# Recognition of an SRPBCC domain-containing protein by a nanobody

The target, an SRPBCC domain-containing protein from a Bacteroidota bacterium: MASNFTYKRSIAINAPLIKVWRILTDPASIKKIYFDMDWKTDWKKGSPIIFSGDYDHQYFEDKGNILDIEKEKFILFNYYNPDSGKKDIPENYTVMRFELEANKNETIFTVFQYGFANEQAFETVTTKWNFVLLTAKEMAEKLI

The starting binder, a nanobody (VHH): EVQLVESGGGLVQAGGSLRLSCVASGITVSKAPLAWYRQPPGNERDWVATIYGSRTVYADSVKGRFTVSRDNAKNTLYLQMNSLEPEDTATYYCWDFRTEIWGQGTLVTVSS

Predicted structure:
Amino acid sequence: MASNFTYKRSIAINAPLIKVWRILTDPASIKKIYFDMDWKTDWKKGSPIIFSGDYDHQYFEDKGNILDIEKEKFILFNYYNPDSGKKDIPENYTVMRFELEANKNETIFTVFQYGFANEQAFETVTTKWNFVLLTAKEMAEKLI
Amino acid sequence: EVQLVESGGGLVQAGGSLRLSCVASGITVSKAPLAWYRQPPGNERDWVATIYGSRTVYADSVKGRFTVSRDNAKNTLYLQMNSLEPEDTATYYCWDFRTEIWGQGTLVTVSS
Repeated sequence: MASNFTYKRSIAINAPLIKVWRILTDPASIKKIYFDMDWKTDWKKGSPIIFSGDYDHQYFEDKGNILDIEKEKFILFNYYNPDSGKKDIPENYTVMRFELEANKNETIFTVFQYGFANEQAFETVTTKWNFVLLTAKEMAEKLI
Repeated sequence: EVQLVESGGGLVQAGGSLRLSCVASGITVSKAPLAWYRQPPGNERDWVATIYGSRTVYADSVKGRFTVSRDNAKNTLYLQMNSLEPEDTATYYCWDFRTEIWGQGTLVTVSS
């Protein structure tokens, strides 16, 4: 049945909550932190989100929905890769959650991802999040 | 078809240096998100570094000692490893983000 593989990682970012939120939702910032991908959405609950880009002359367009969102607190969305060979049904989506929490002079940014089909799918996701999390931190801290 | 071939591994004394190569075909090294991983004997595969565009991020355990670079004319990714420690002993792999293709690996042994 569905697997229990859940990715969770928190990082502390030495920046205000509003700045971290802006970096996570601004199209130009998203391109830098997420491998030049375009995320197209109006950031409203129930709206679609499209994840697109070009990789070595191969256009891709992955899709999802904003399941829930509260400004400067969290984004809950799902994700489906049409090139995965799996049907476009809810059971074949993973779910992602970005959470922000102010802690003294820092923002705690937590990423969850769950709903993976198997352990192999889960294990490869950590590579993506290592680059994304560290890039977002450095951008928010004005190191890049 | 995408193919990644690592080389340059070997036996080296602690404190020494090695440069690993990953020759790619079927993808363009300058445009692809690529990573180095390593698998210590009897352990899980550990992330080492990711390069995309002009930006490289490193695991804390190798930051300041390892450097990723490219030679675009040779379509080759490099890992320069300095100040090697016995804990760096592992099989080193390059990995392509989008295709999820691994190379065959190259063994690095760091003796004390």

The site had two parts. One was a helical stretch of the target bearing Thr127, Lys128, Phe131, Leu134, Thr135 and Glu138. The other comprised the target's loop residues Phe35, Asp36 and Asp56 and its strand residues Tyr55 and Phe60. The nanobody met this surface with all three complementarity-determining regions (CDRs) and part of its framework.

Every structure and outcome described here was computed, and none was measured. Each candidate was made from, and compared with, the best design so far, called the incumbent. Numbering is sequential along each chain and follows no antibody scheme.

## 1. Val57Ala

Binder Val57, in CDR2, rested against target Phe131 and Leu134. With Val57Ala, predicted affinity was greatly diminished, and the starting design remained the incumbent.

Alanine still reached target Phe131 but no longer Leu134. Removing the methyl groups of valine probably left this hydrophobic face of the helix poorly covered.

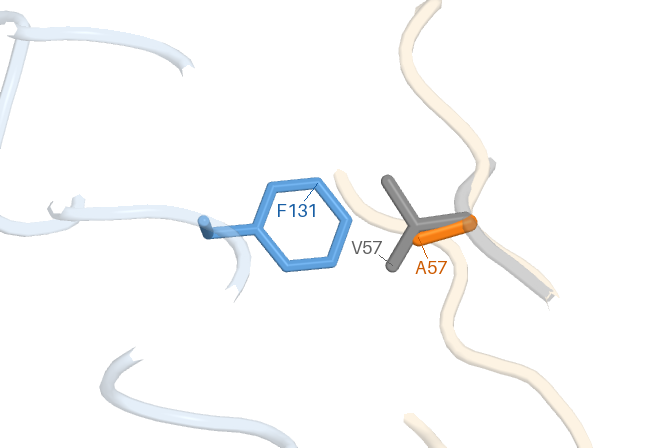
Val57Ala beside target Phe131, with the old binder laid onto the new pose; the old side chain is gray, the new one orange and target residues blue. In every panel, a dashed line is a polar contact in that particular model; the description keeps to bonds found in a majority of the models.

## 2. Tyr52Phe + Arg55Phe + Arg98Val

Binder Tyr52 lay against target Phe35, Asp36 and Phe131, hydrogen-bonding to Asp36 and the Phe35 backbone. Binder Arg55 touched target Phe131 and Ile144, hydrogen-bonded to Thr135 and formed a salt bridge with Glu138. Binder Arg98 touched target Tyr55 and Phe60 and paired with Asp62. For the combination, the computed call was far worse.

No reliable pose emerged, so the new contacts were unknown. Each mutation removed a polar group that had a partner on the target, a plausible cause, but the blame could not be apportioned.

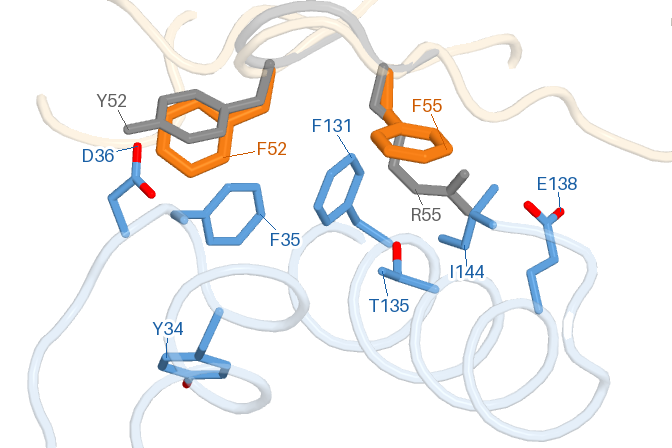
Arg55Phe and Tyr52Phe laid onto the earlier design's pose, with target Tyr34, Phe35, Asp36, Phe131, Thr135, Glu138 and Ile144.

## 3. Phe97Tyr

Binder Phe97, in CDR3, contacted target Phe35 and Lys128. Relative to the incumbent, Phe97Tyr was predicted to favor complex formation, and it was carried forward.

Tyrosine kept the same partners and showed no hydrogen bond to the target, so its own contacts did not explain the gain. A small shift in seating may have contributed: binder Ala35 now met target Thr127, and binder Tyr37 hydrogen-bonded to the backbone of target Thr124.

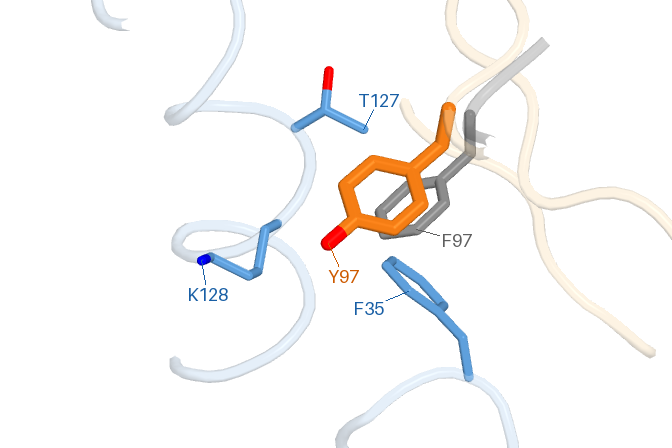
Phe97Tyr with target Phe35, Thr127 and Lys128.

## 4. Tyr97Glu

The binder's new Tyr97 leaned on target Phe35 and Lys128. The call for Tyr97Glu was that predicted binding went down, and tyrosine stayed.

Glutamate still touched target Phe35 and formed a salt bridge with Lys128. The ion pair apparently did not repay the loss of nonpolar surface and the cost of stripping water from a carboxylate.

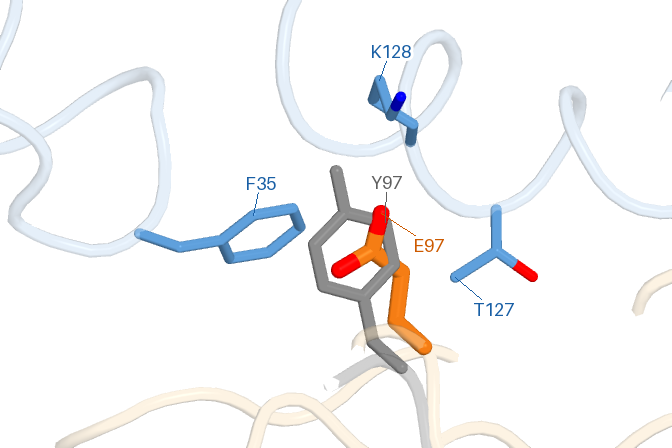
Tyr97Glu with target Phe35, Thr127 and Lys128.

## 5. Val57Tyr

This candidate enlarged binder Val57, which sat on target Phe131 and Leu134. The Val57Tyr variant was predicted to bind far less tightly than the incumbent and was set aside.

Tyrosine kept both partners and added hydrogen bonds to target Thr135 and Glu138. Binder Arg55, however, lost its hold on Thr135. The larger ring probably displaced its neighbor, so that the added bonds came at the expense of established ones.

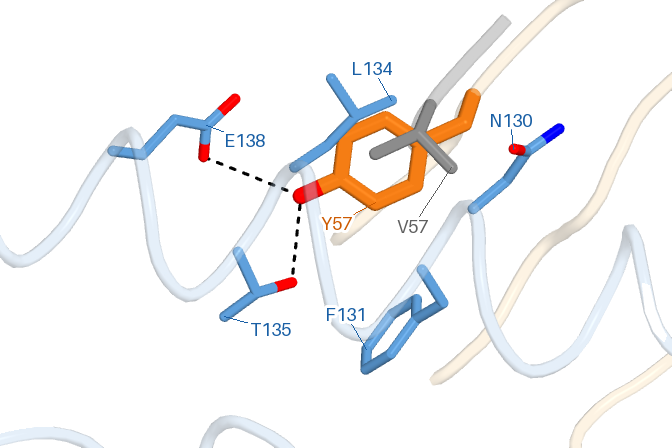
Val57Tyr with target Asn130, Phe131, Leu134, Thr135 and Glu138.

## 6. Tyr52Met

Binder Tyr52, in CDR2, spanned both parts of the site, hydrogen-bonding to the target's Phe35–Asp36 loop while touching Phe131 on the helix. Modelled affinity fell steeply with Tyr52Met, and the incumbent stood.

Methionine retained contact with target Phe35 and Asp36 but lost the hydrogen bonds and Phe131. A flexible thioether seemingly could replace neither the rigid ring nor its hydroxyl.

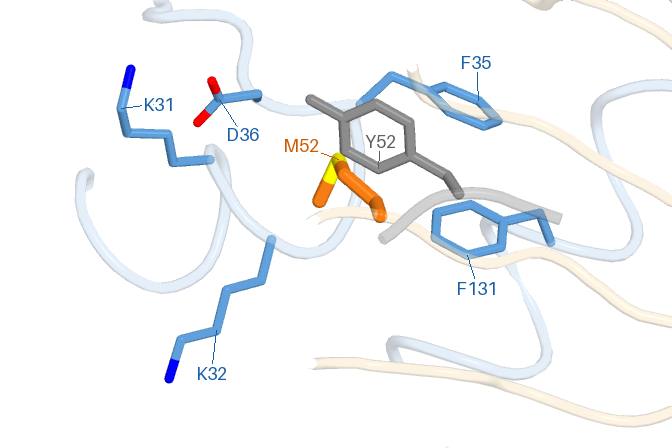
Tyr52Met with target Lys31, Lys32, Phe35, Asp36 and Phe131.

## 7. Arg98Trp

In the incumbent, CDR3 residue Arg98 lay along target Tyr55 and Phe60 and hydrogen-bonded to the Phe35 backbone. For Arg98Trp the computed call was better, and this candidate became the incumbent.

Tryptophan gave up the hydrogen bond, kept target Tyr55 and Phe60, and reached Met37. A broad indole probably suited this aromatic patch better than a flexible, charged chain. Elsewhere, binder Thr50 gained a hydrogen bond to the backbone of target Thr127.

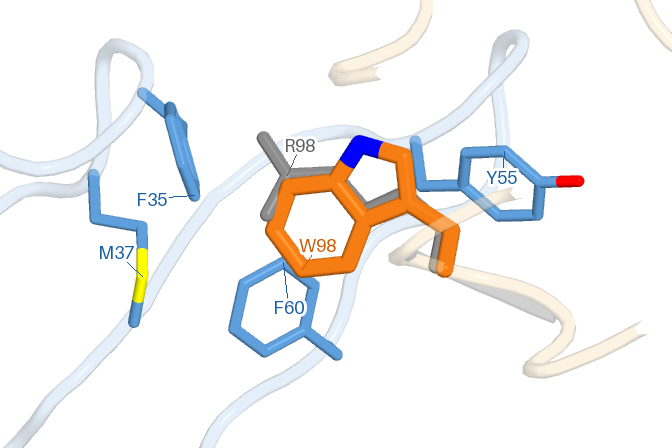
Arg98Trp with target Phe35, Met37, Tyr55 and Phe60.

## 8. Pro33Val

Binder Pro33, in CDR1, touched target Phe35. Relative to the incumbent, Pro33Val was predicted to leave complex formation about the same, and the candidate was not adopted.

Valine made the same contact. Compact nonpolar bulk seemed to matter more here than the proline ring itself.

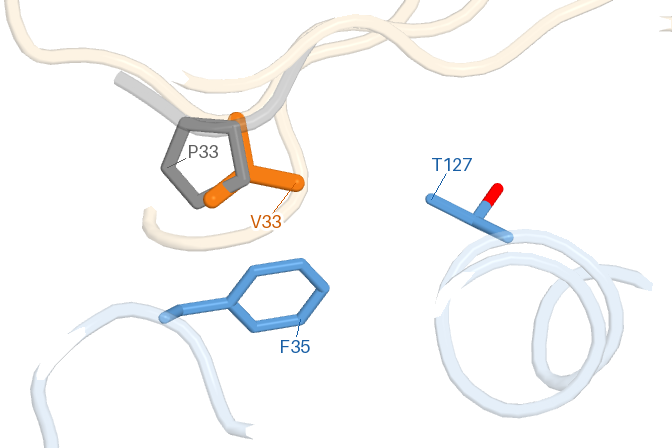
Pro33Val with target Phe35 and Thr127.

## 9. Pro33Val + Trp95Ala + Tyr97Met

Binder Pro33 met target Phe35, binder Trp95 covered target Thr124 and Thr127, and binder Tyr97 contacted target Phe35 and Lys128. The call for this combination was that predicted binding went up, and all three mutations were carried forward.

Val33 kept target Phe35, Ala95 had no stable contact with the target, and Met97 added target Thr127 to the partners of the old tyrosine. Removing the indole may have given methionine room to settle against the helix. Pro33Val alone had been neutral, but neither CDR3 mutation was tested separately, so neither could claim the gain.

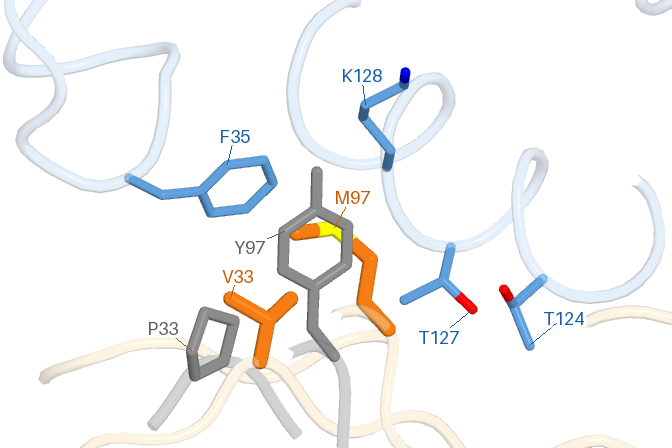
Tyr97Met and Pro33Val with target Phe35, Thr124, Thr127 and Lys128.

## 10. Gly26Tyr

Binder Gly26, in CDR1, only grazed target Asp56. The Gly26Tyr variant was expected to bind about as tightly as the incumbent, which kept its place.

Tyrosine likewise made only marginal contact with that aspartate. At the rim of the interface, the added ring probably faced mostly solvent.

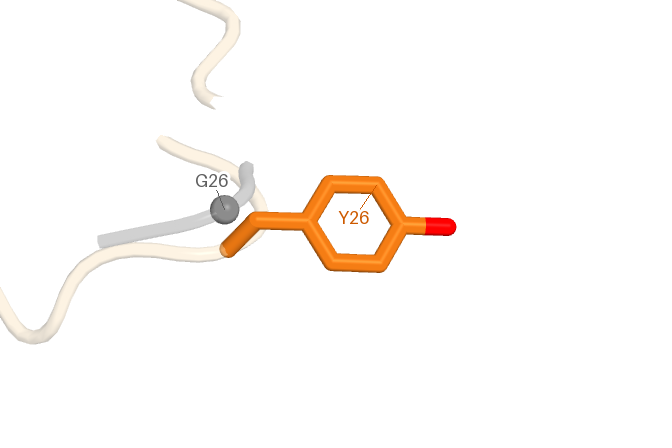
Gly26Tyr, with no target residue close enough to be drawn.

## 11. Val33Met

Binder Val33 rested on target Phe35. With Val33Met, predicted affinity was greatly diminished, and valine was retained.

Methionine also reached target Lys128, and its backbone hydrogen-bonded to target Tyr55. Meanwhile binder Ala35 lost target Thr127, binder Thr50 lost its hydrogen bond to that residue, and binder Trp47 lost target Thr126. The longer side chain may have levered the nanobody away from the helix.

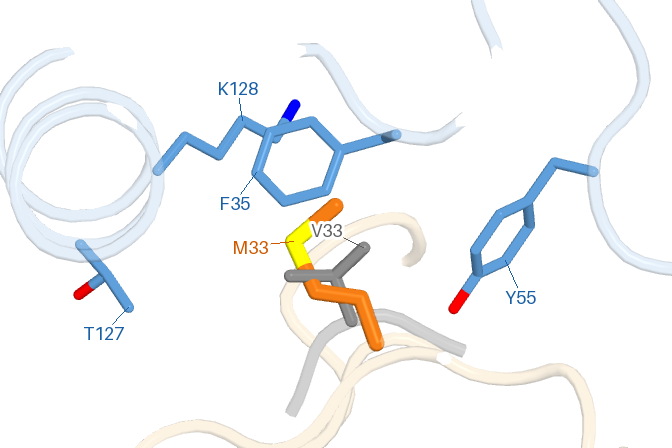
Val33Met with target Phe35, Tyr55, Thr127 and Lys128.

## 12. Asp96Leu

Binder Asp96, in CDR3, hydrogen-bonded to target Tyr55. The computed call on Asp96Leu was far worse, and aspartate stayed.

Leucine, similar in shape but unable to accept that bond, scarcely met the tyrosine, and binder Trp98 lost contact with target Phe60. The aspartate probably helped hold CDR3 against the aromatic patch.

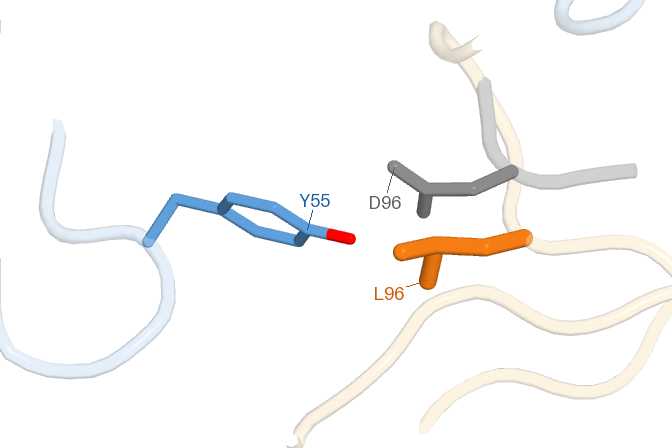
Asp96Leu with target Tyr55.

## 13. Thr50His + Tyr58Trp + Asp96Glu

Binder Thr50 touched target Thr127 and Phe131 and hydrogen-bonded to the Thr127 backbone. Binder Tyr58 only brushed target Leu134, and binder Asp96 hydrogen-bonded to target Tyr55. Relative to the incumbent, the combination was predicted to strongly disfavor complex formation, and it was dropped.

His50 and Glu96 preserved those hydrogen bonds, and Trp58 remained peripheral. Yet target Thr127 lost its packing with binder positions 50 and 35, along with its backbone bond to binder Tyr37. Crowding by histidine was one possible cause, although no mutation was isolated.

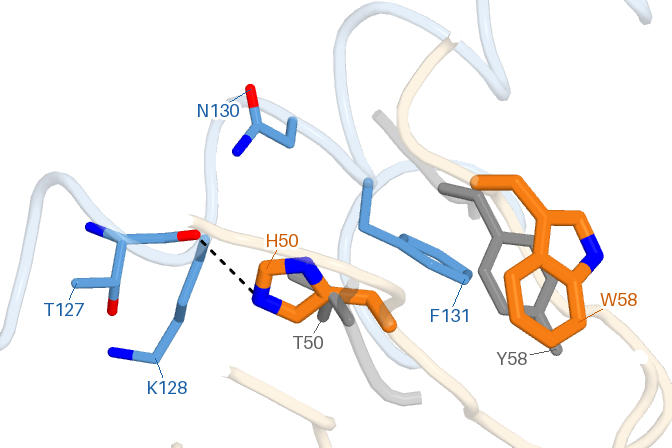
Thr50His and Tyr58Trp with target Thr127, Lys128, Asn130 and Phe131.

## 14. Ala35Lys

Binder Ala35 sat against target Thr127. The call for Ala35Lys was that predicted binding went sharply down, leaving the incumbent in place.

The candidate could not be placed on the target with confidence. A long, charged side chain presumably did not fit where a methyl group had met the helix.

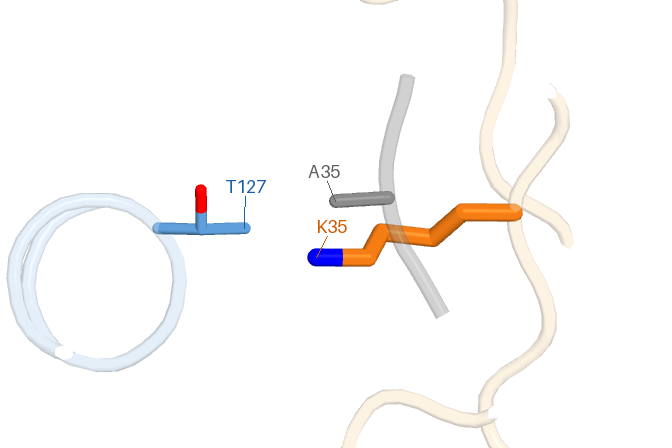
Ala35Lys with target Thr127.

## 15. Val57Gly

This mutation removed the side chain of binder Val57, which covered target Phe131 and Leu134. The Val57Gly variant was predicted to bind far less tightly than the incumbent and was not kept.

Glycine hardly reached target Phe131 and lost Leu134, while binder Ala35, Tyr37 and Trp47 also lost contacts on the helix. Taken with the alanine and tyrosine results, this suggested a narrow range of acceptable size.

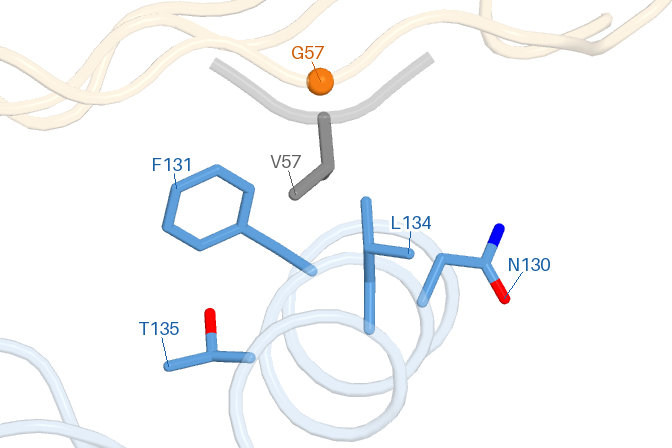
Val57Gly with target Asn130, Phe131, Leu134 and Thr135.

## The final design

The best design overall was candidate 9, which differed from the start by Pro33Val + Trp95Ala + Phe97Met + Arg98Trp. It was predicted to bind far better than the starting nanobody, and its interface was modelled with confidence.

Its sequence: EVQLVESGGGLVQAGGSLRLSCVASGITVSKAVLAWYRQPPGNERDWVATIYGSRTVYADSVKGRFTVSRDNAKNTLYLQMNSLEPEDTATYYCADMWTEIWGQGTLVTVSS

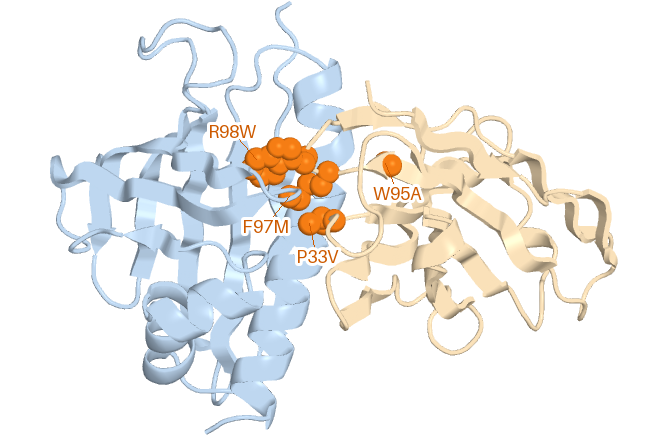
The whole final complex, with the target pale blue, the binder pale orange and the side chains that differ from the start as orange spheres.

## What this target wants from a binder

Along the target's helix, the predictions favored a close fit: a small residue at binder position 35 against target Thr127, and a medium nonpolar one, valine, at binder position 57 against target Phe131 and Leu134. They also favored tyrosine at binder position 52, linking the helix to the target's Phe35–Asp36 loop. Binder Thr50 and Arg55 supplied polar contacts with the helix, although neither was mutated alone.

In CDR3, the predictions favored a hydrogen-bond acceptor, aspartate, at position 96 facing target Tyr55, and tryptophan at position 98 over target Tyr55 and Phe60. Beside target Phe35 they favored a compact nonpolar residue at binder position 33 and a sizeable uncharged one at 97, with methionine there accompanied by Ala95 in the best design.

The changes to avoid, by these predictions, were long side chains at binder positions 33 and 35, shrinking position 57 or giving it a bulky ring, a carboxylate at 97, and loss of the hydrogen-bonding side chains at 52 and 96. A new salt bridge or hydrogen bond was no assurance of improvement when it came at the cost of existing packing.